# Substitutions in a nanobody designed against a DUF305 protein

The target was a DUF305 domain-containing protein from Methylobacteriaceae, possibly a single domain of a longer chain. The site lay mainly on helices, where charged and polar side chains mingled with a few hydrophobic ones.

Target sequence: MQGGEHSRGMQGGSMQGMQGQSAQGMQGMTMQNMNQVQQEFHASMQKMNQEMMQGMMDPDPGKAWMKQMIAHHQGAVEMSEIVLKHSKDDDVVKEARKTKEQNEKDMKELQAELRRKER

Starting nanobody (VHH): QVQLVESGGGLVQPGGSLRLSCAASGFTISFAAMGWYRQAPGKQRELVARFTRYGSIEYADSVKGRFTISGDNAKNTVYLQMNSLKPEDTAVYYCNAEVWDLSRGGETYNYWGQGTQVTVSS

Predicted complex (target, then binder):
């Protein structure tokens, strides 16, 4: 089974009818209909999902949980980086910076614990 | 085994252009952060251009508007198009990959190519 690979973040595109779309509507959307920021979010979310599914396959449920959470934290860091690059809203920037820092810390703690259990 | 092989350097006059290539093997570039760095004699290695795993692009201020980083997933290759070259762009240019791999504990691993010389001289 192959994961879908679409164009990476290119120059921004015009998006018609995107506001307020449900999760179901997003399944039918192509990369060509997203602006640059939406393309970056989409790419990060796709990789996070693929990596969480990879992690869940560990036969040890504790390790599976740790791997899924590490991938989840990496995705949260990336989505925070995206908004920090593209937003000028001071309240959003403050919250995204806090979120990024906490997820980086939590991810490092889990990485260290996973290393100990794989030794 | 991860390998990065740079090519495309050379001697060029001021105002000229070069295109550098970095052929990657052992990982898929779309899942890595890929970048170009350069080091002039007697100076520290510095970022030139980089894109993240999610496609965000960063350029050093000194090259903005003149250099363009891009990737070709089918060839697993990253490019640096360098236009309007100046003598201060003279350096060895290195390809870098930051590879994040959950099967290896979710750690980031950095890989470097051998470098390719760019010389801008009249």
């Amino acid at each position: 089974m192959q994961g879908g690979e679409h164009s990476r973040g290119m120059q921004g595109g015009s998006m018609q009818g995107m506001q307020g779309q449900s999760a179901q509507g997003m399944q039918g959307m192509t990369m060509q209909n997203m602006n640059q920021v939406q393309q970056e979010f989409h790419a990060s979310m796709q990789k996070m999902n693929q990596e969480m599914m990879q992690g869940m396959m560990d036969p040890d449920p504790g390790k599976a949980w740790m791997k899924q959470m590490i991938a989840h934290h990496q995705g949260a860091v990336e989505m925070s980086e995206i908004v920090l690059k593209h937003s000028k809203d001071d309240d959003v920037v403050k919250e995204a910076r806090k979120t990024k820092e906490q997820n980086e810390k939590d991810m490092k703690e889990l990485q260290a614990e996973l290393r100990r259990k794989e030794r | 085994q991860v390998q990065l092989v740079e090519s495309g350097g050379g001697l060029v006059q001021p105002g000229g252009s070069l295109r550098l290539s970095c052929a990657a093997s052992g990982f898929t570039i779309s899942f890595a952060a890929m970048g170009w760095y350069r080091q002039a004699p007697g100076k520290q290695r510095e970022l030139v251009a980089r894109f993240t795993r999610y496609g965000s692009i960063e350029y050093a201020d000194s090259v903005k508007g003149r250099f363009t980083i891009s990737g070709d997933n089918a060839k697993n290759t990253v490019y640096l198009q360098m236009n309007s070259l100046k003598p201060e762009d003279t350096a060895v240019y290195y390809c870098n990959a930051e590879v994040w791999d959950l099967s290896r504990g979710g750690e980031t691993y950095n890989y470097w190519g051998q470098g390719t010389q760019v010389t801008v001289s009249s």

All structures and binding outcomes here were predicted by modelling, not measured. Numbering ran sequentially along each chain, without an antibody scheme.

Each trial made two substitutions in the binder, usually within its three binding loops, CDR1 to CDR3, so neither could be judged alone. Each was built on and compared with the reference, meaning the best design so far, initially the starting nanobody.

## Trial 1: Ser30→Asp + Trp100→Leu

Compared with the reference, Ser30→Asp + Trp100→Leu produced tighter predicted binding. In CDR1, Asp30 kept serine's backbone hydrogen bond to target Lys47 and added a salt bridge, pairing opposite charges. In CDR3, the smaller Leu100 retained target Ile70 and Gln74 but exchanged Glu51 and Ala71 for hydrophobic Met107. Binder Leu102 also gained a backbone hydrogen bond to target Lys67. This design became the reference.

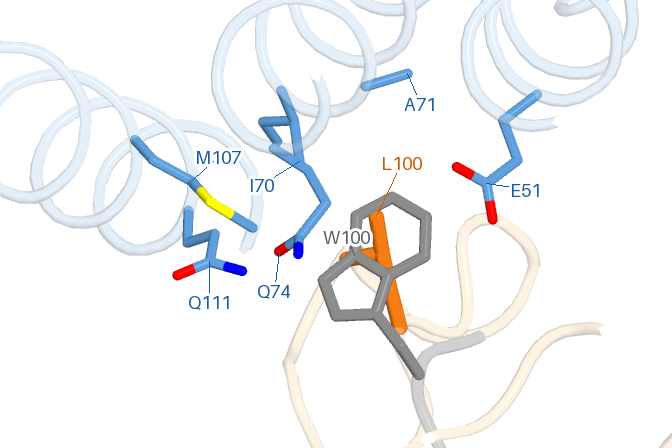
Trp100→Leu near target Ile70, Gln74 and Met107, with the old side chain gray, the new one orange and target residues blue. These views use one predicted model apiece and draw its polar contacts as dashes; the text counts only contacts that most of the models share.

## Trial 2: Gly55→Ser + Leu100→Ile

With Gly55→Ser + Leu100→Ile, predicted binding deteriorated sharply, and the model found no reliable placement. Gly55 in CDR2 had only grazed target Glu40, but may have allowed a tight backbone turn. Isoleucine branches nearer the backbone than leucine and perhaps fitted less well against target Ile70, Gln74 and Met107.

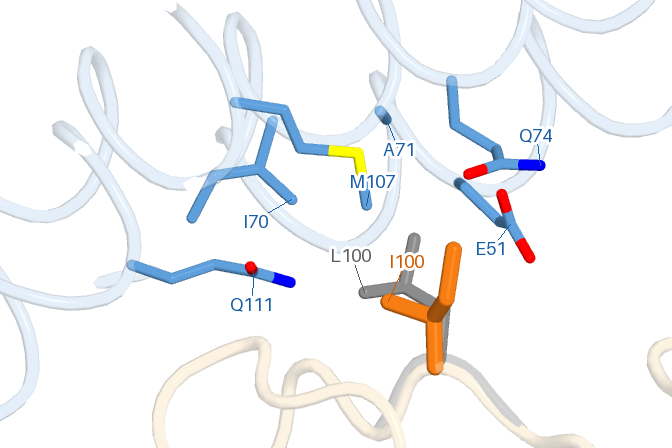
Leu100→Ile beside target Ile70, Gln74 and Met107.

## Trial 3: Phe31→Trp + Arg53→Val

Phe31→Trp + Arg53→Val made the nanobody a much poorer predicted binder, with no convincing bound arrangement. Phe31 in CDR1 had rested against target Lys47, Gln50 and Glu51. Arg53 in CDR2 had formed salt bridges with target Glu51 and Glu78, which short, uncharged valine could not replace.

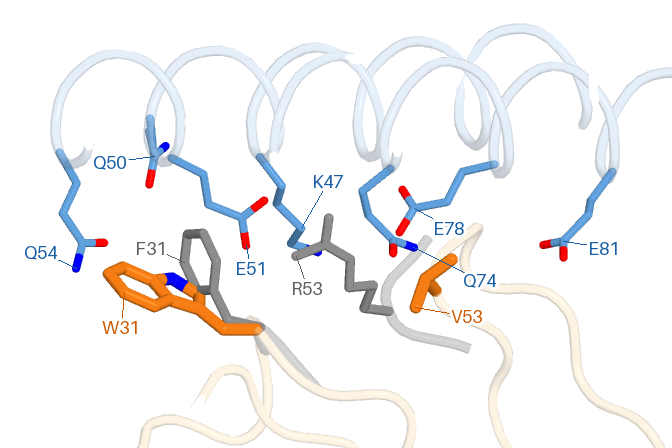
Phe31→Trp + Arg53→Val overlaid on the reference pose, near target Lys47, Glu51 and Glu78.

## Trial 4: Ser56→Gly + Gly106→Glu

Ser56→Gly + Gly106→Glu produced far looser predicted binding and left the placement uncertain. Glycine removed the CDR2 hydroxyl that had hydrogen-bonded to target Lys85. In CDR3, Gly106 had made a backbone hydrogen bond to target Gln111, a close approach that glutamate may have obstructed.

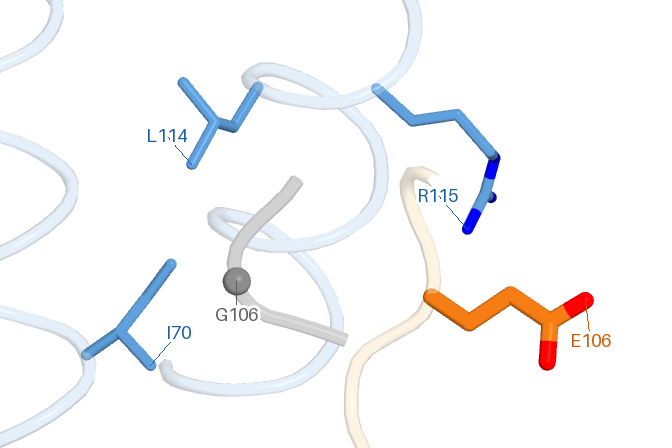
Gly106→Glu overlaid on the reference pose, near target Ile70, Leu114 and Arg115.

## Trial 5: Leu102→Gln + Glu107→His

For Leu102→Gln + Glu107→His, computed binding fell steeply, and no dependable complex emerged. Leu102 had lain against target Glu51, Gln54 and Lys67, whose side chains offer carbon surface beneath their polar tips. Glutamine probably suited that surface less, while histidine removed the negative charge paired with target Arg115.

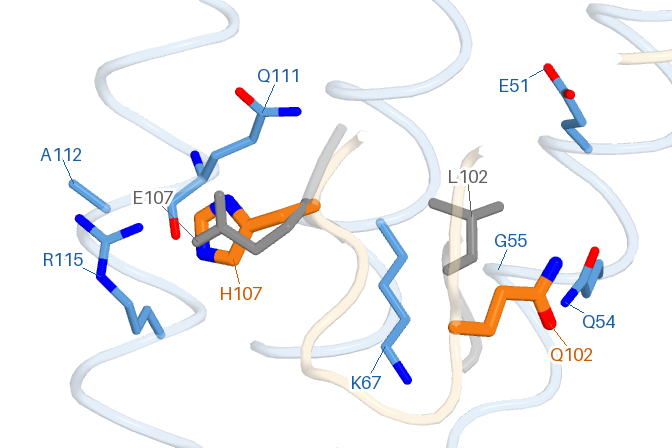
Leu102→Gln + Glu107→His overlaid on the reference pose, near target Gln54, Lys67 and Arg115.

## Trial 6: Phe31→Ile + Tyr54→Phe

Relative to the reference, Phe31→Ile + Tyr54→Phe gave a poorer predicted binder in a shifted pose. Ile31 made no lasting contact where the aromatic ring had covered target Lys47, Gln50 and Glu51. In CDR2, Phe54 still met target Glu40, Ser44, Glu78 and Ile82, but lacked the hydroxyl that had bonded to Glu81.

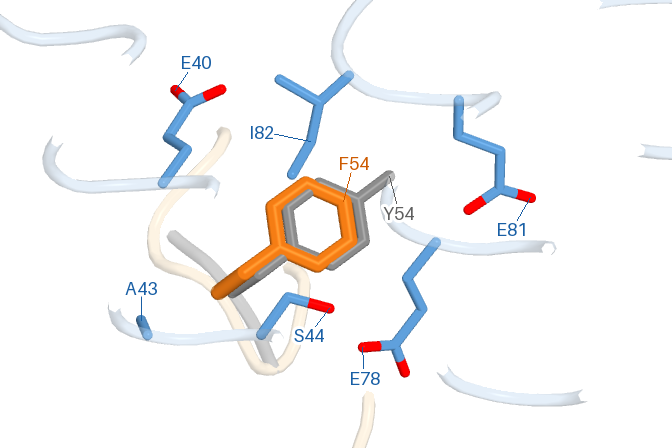
Tyr54→Phe among target Ser44, Glu78, Glu81 and Ile82.

## Trial 7: Phe31→Leu + Arg53→His

Phe31→Leu + Arg53→His produced much weaker predicted binding, without a trustworthy pose. Leucine offered no flat ring to target Lys47 and Gln50. Histidine, shorter than arginine and mostly neutral, was unlikely to bridge target Glu51 and Glu78.

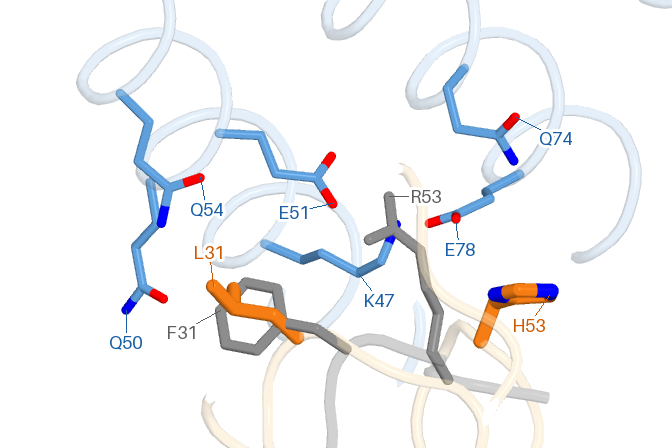
Phe31→Leu + Arg53→His near target Lys47, Gln50, Glu51 and Glu78.

## Trial 8: Ala33→Pro + Glu107→Lys

After Ala33→Pro + Glu107→Lys, predicted binding deteriorated greatly, and the binder could not be placed reliably. Lysine put a positive charge where glutamate had attracted target Arg115, presumably inviting repulsion. Ala33 had made no sustained target contact, though proline could have distorted CDR1.

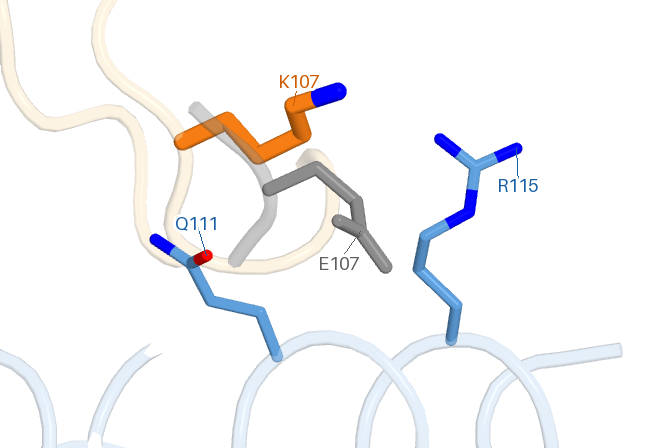
Glu107→Lys beside target Gln111 and Arg115.

## Trial 9: Phe31→Trp + Ile57→Thr

Phe31→Trp + Ile57→Thr made the nanobody a better predicted binder. The pose shifted, and Trp31 laid a broader ring on the same target residues, Lys47, Gln50 and Glu51. In CDR2, Thr57 formed a backbone hydrogen bond to target Lys85, which Ile57 had only brushed in the reference. Since tryptophan was tolerated here, Val53 was the likelier cause of the loss in trial 3. This design became the reference.

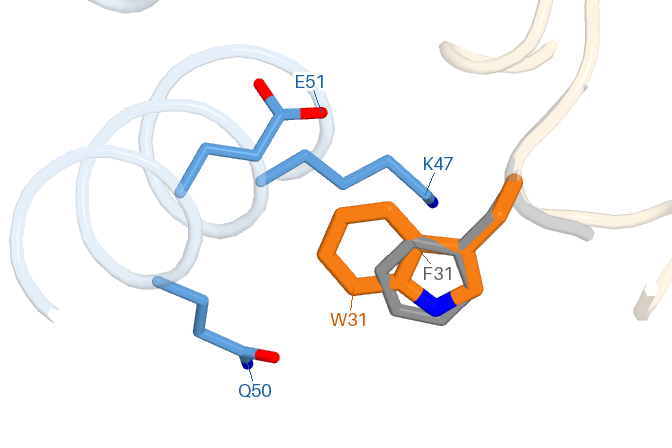
Phe31→Trp near target Lys47, Gln50 and Glu51, with the old binder overlaid on the new pose.

## Trial 10: Phe51→Trp + Leu100→Tyr

Compared with the reference, Phe51→Trp + Leu100→Tyr produced far looser predicted binding. Trp51 in CDR2 lost phenylalanine's contacts with target Gln2 and Gly3. Tyr100 touched target Glu51 and Gln74 but gave up hydrophobic Ile70 and Met107. The pose moved, and binder Thr108 lost its hydrogen bond to target Gln111.

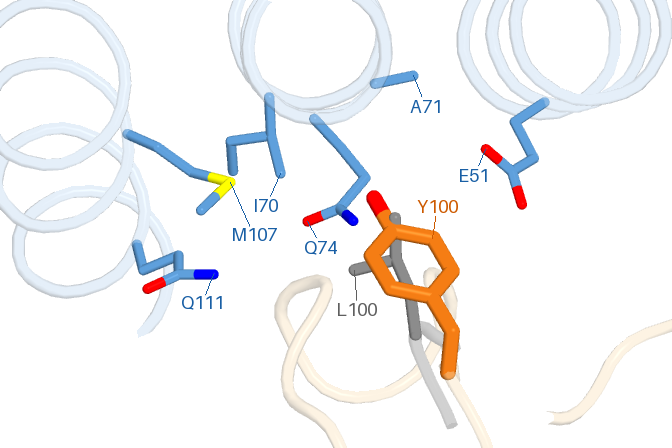
Leu100→Tyr among target Glu51, Ile70, Gln74 and Met107.

## Trial 11: Leu100→Asn + Ser103→Glu

With Leu100→Asn + Ser103→Glu, predicted binding dropped sharply, leaving no credible pose. Polar asparagine was probably a poor partner for target Ile70 and Met107. Ser103 in CDR3 had scarcely reached target Gln54, so its contacts said little about glutamate's effect.

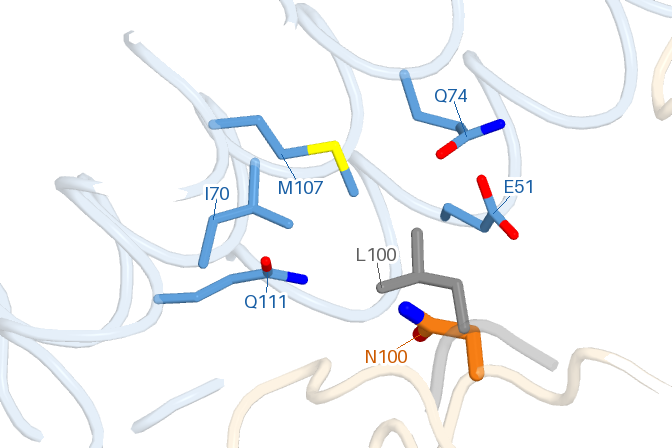
Leu100→Asn overlaid on the reference pose, near target Ile70, Gln74 and Met107.

## Trial 12: Leu102→Ile + Tyr109→Phe

Leu102→Ile + Tyr109→Phe yielded a better predicted binder. In a shifted pose, Ile102 kept target Glu51, Gln54 and Lys67 and added Ala71, but lost the backbone hydrogen bond to Lys67. Binder Leu100 also left target Ile70, and neither residue at CDR3 position 109 made steady contact. These mixed changes did not clearly explain the gain. This design became the reference.

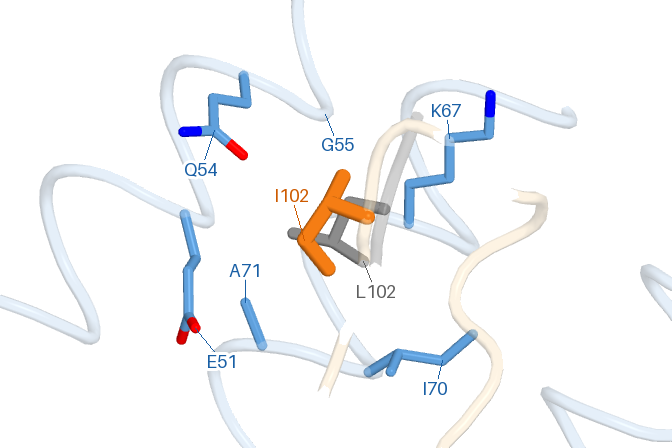
Leu102→Ile among target Glu51, Gln54, Lys67 and Ala71.

## Trial 13: Arg53→Ser + Gly105→Ala

Arg53→Ser + Gly105→Ala produced much looser predicted binding. Ser53 touched target Lys47 and hydrogen-bonded to Glu78, but both salt bridges vanished. As the pose shifted, binder Asp30 lost its hydrogen bond to target Lys47, and binder Trp31 left target Glu51. Gains in CDR3, with Ala105 on target Leu114 and Leu100 back on target Ile70, evidently did not compensate.

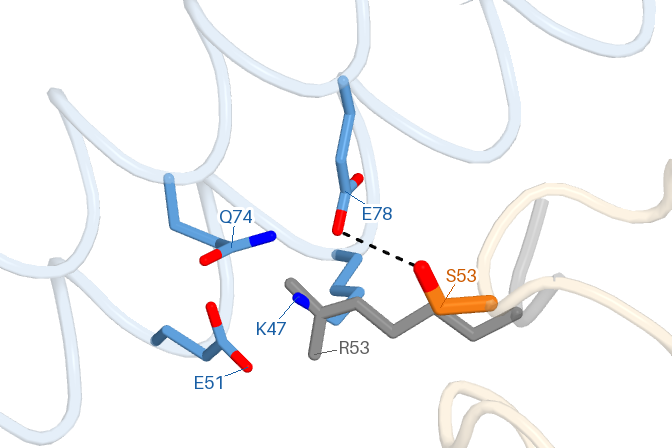
Arg53→Ser near target Lys47, Glu51 and Glu78.

## Trial 14: Asp30→Gln + Gly105→Glu

For Asp30→Gln + Gly105→Glu, predicted binding deteriorated. Gln30 hardly met target Lys47, losing aspartate's backbone hydrogen bond. Gly105 had only skimmed target Lys67 and Leu114, whereas Glu105 pressed against target Glu118, probably an unfavorable meeting of negative charges.

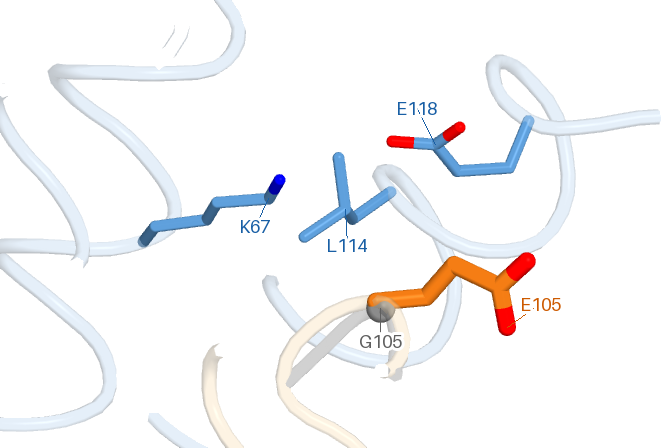
Gly105→Glu near target Lys67, Leu114 and Glu118.

## Trial 15: Arg53→Lys + Leu100→His

Relative to the reference, Arg53→Lys + Leu100→His gave a far poorer predicted binder whose placement was unresolved. Lysine kept the charge but lacked arginine's broad, forked tip, which may have been needed to span target Glu51 and Glu78. Histidine brought a polar ring where leucine had met target Gln74 and Met107.

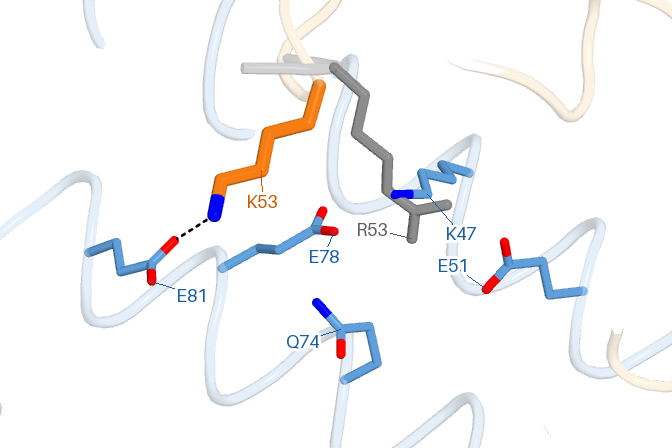
Arg53→Lys near target Lys47, Glu51 and Glu78.

## Trial 16: Gly55→His + Gly106→His

Gly55→His + Gly106→His produced far weaker computed binding, with no well-defined complex. Both substitutions put a ring where there had been no side chain. They may have strained the loops or crowded the approach of binder position 106 to target Gln111.

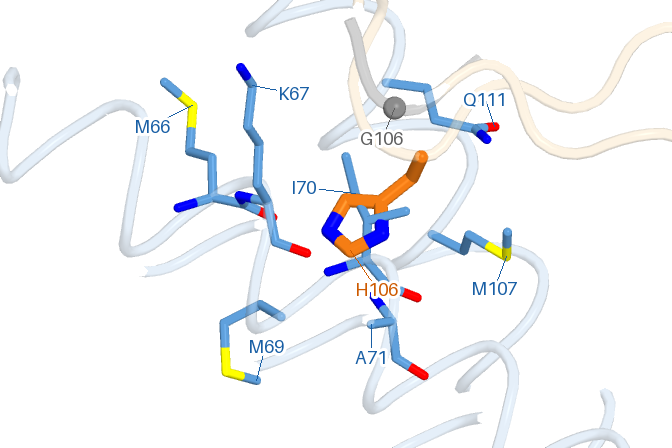
Gly106→His overlaid on the reference pose, near target Ile70, Met107 and Gln111.

## Trial 17: Tyr54→His + Thr57→Trp

With Tyr54→His + Thr57→Trp, predicted binding declined and the pose shifted. His54 preserved the hydrogen bond to target Glu81, but its smaller ring no longer reached Glu40 and Ala43. Trp57 kept the backbone hydrogen bond to target Lys85, so the reduced coverage at binder position 54 was a plausible cause.

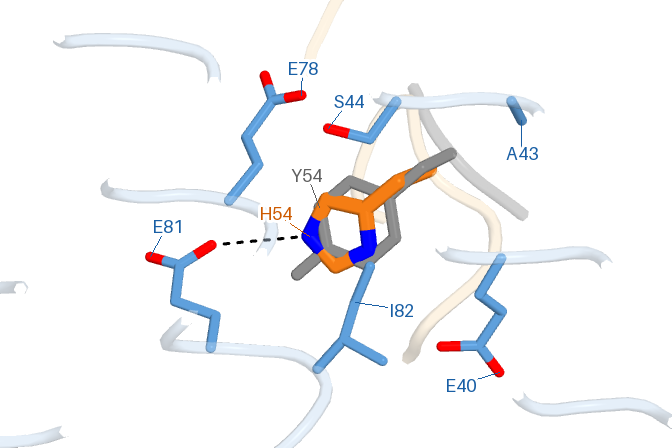
Tyr54→His among target Glu40, Ala43, Glu81 and Ile82.

## Trial 18: Ser56→His + Ile102→Lys

Ser56→His + Ile102→Lys made the nanobody a much poorer predicted binder, lacking a reliable pose. Bulky histidine replaced the small hydroxyl bonded to target Lys85. Lys102 brought charge where isoleucine had nestled against target Ala71 and Lys67, and may have been repelled by the latter.

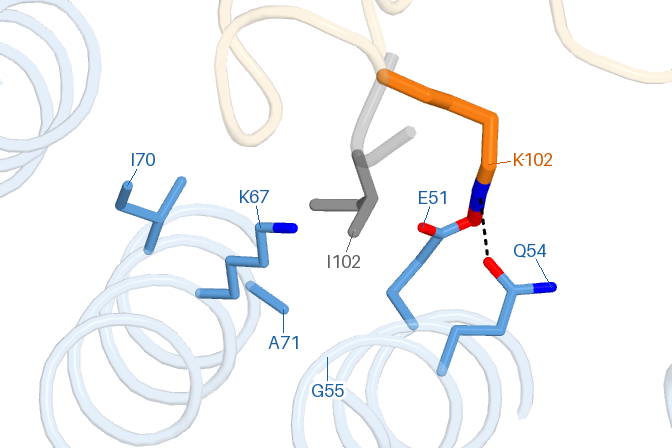
Ser56→His + Ile102→Lys, showing only the substitution at 102, near target Glu51, Lys67 and Ala71.

## The overall best design

The best design came from trial 12 and carried Ser30→Asp + Phe31→Trp + Ile57→Thr + Trp100→Leu + Leu102→Ile + Tyr109→Phe. It was predicted to bind far better than the starting nanobody, although its modelled interface was only moderately certain.

Final sequence: QVQLVESGGGLVQPGGSLRLSCAASGFTIDWAAMGWYRQAPGKQRELVARFTRYGSTEYADSVKGRFTISGDNAKNTVYLQMNSLKPEDTAVYYCNAEVLDISRGGETFNYWGQGTQVTVSS

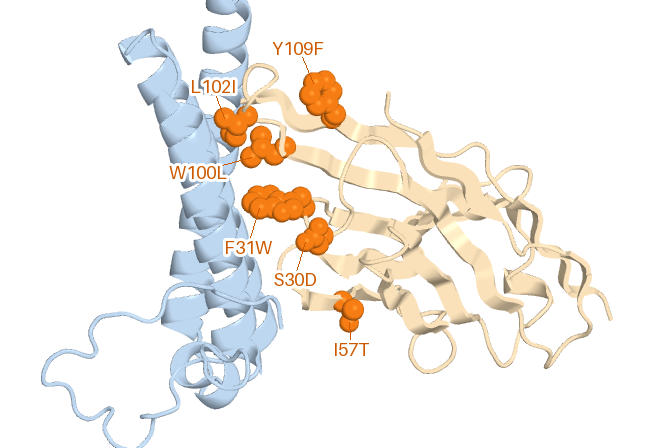
The whole final complex, with the target pale blue, the binder pale orange and side chains differing from the start as orange spheres.

## What this target wants from a binder

Because substitutions came in pairs, these preferences remain inferences. In CDR1, the predictions favored Asp30 beside target Lys47 and an aromatic ring at 31 across target Lys47, Gln50 and Glu51. In CDR2, they favored Arg53 bridging target Glu51 and Glu78, Tyr54 combining broad packing with a hydrogen bond to target Glu81, and small, polar Ser56 and Thr57 at target Lys85.

In CDR3, they favored Leu100 against target Gln74 and Met107, and isoleucine or leucine at 102. Binder Gly106 and Thr108 hydrogen-bonded to target Gln111, while acidic Glu107 paired with target Arg115.

The predictions argued against replacing binder Arg53, even with lysine, or Leu100, even with isoleucine. They also disfavored side chains at binder glycines 55 and 106, polar residues at 100 or 102, and like charges facing target Arg115 or Glu118.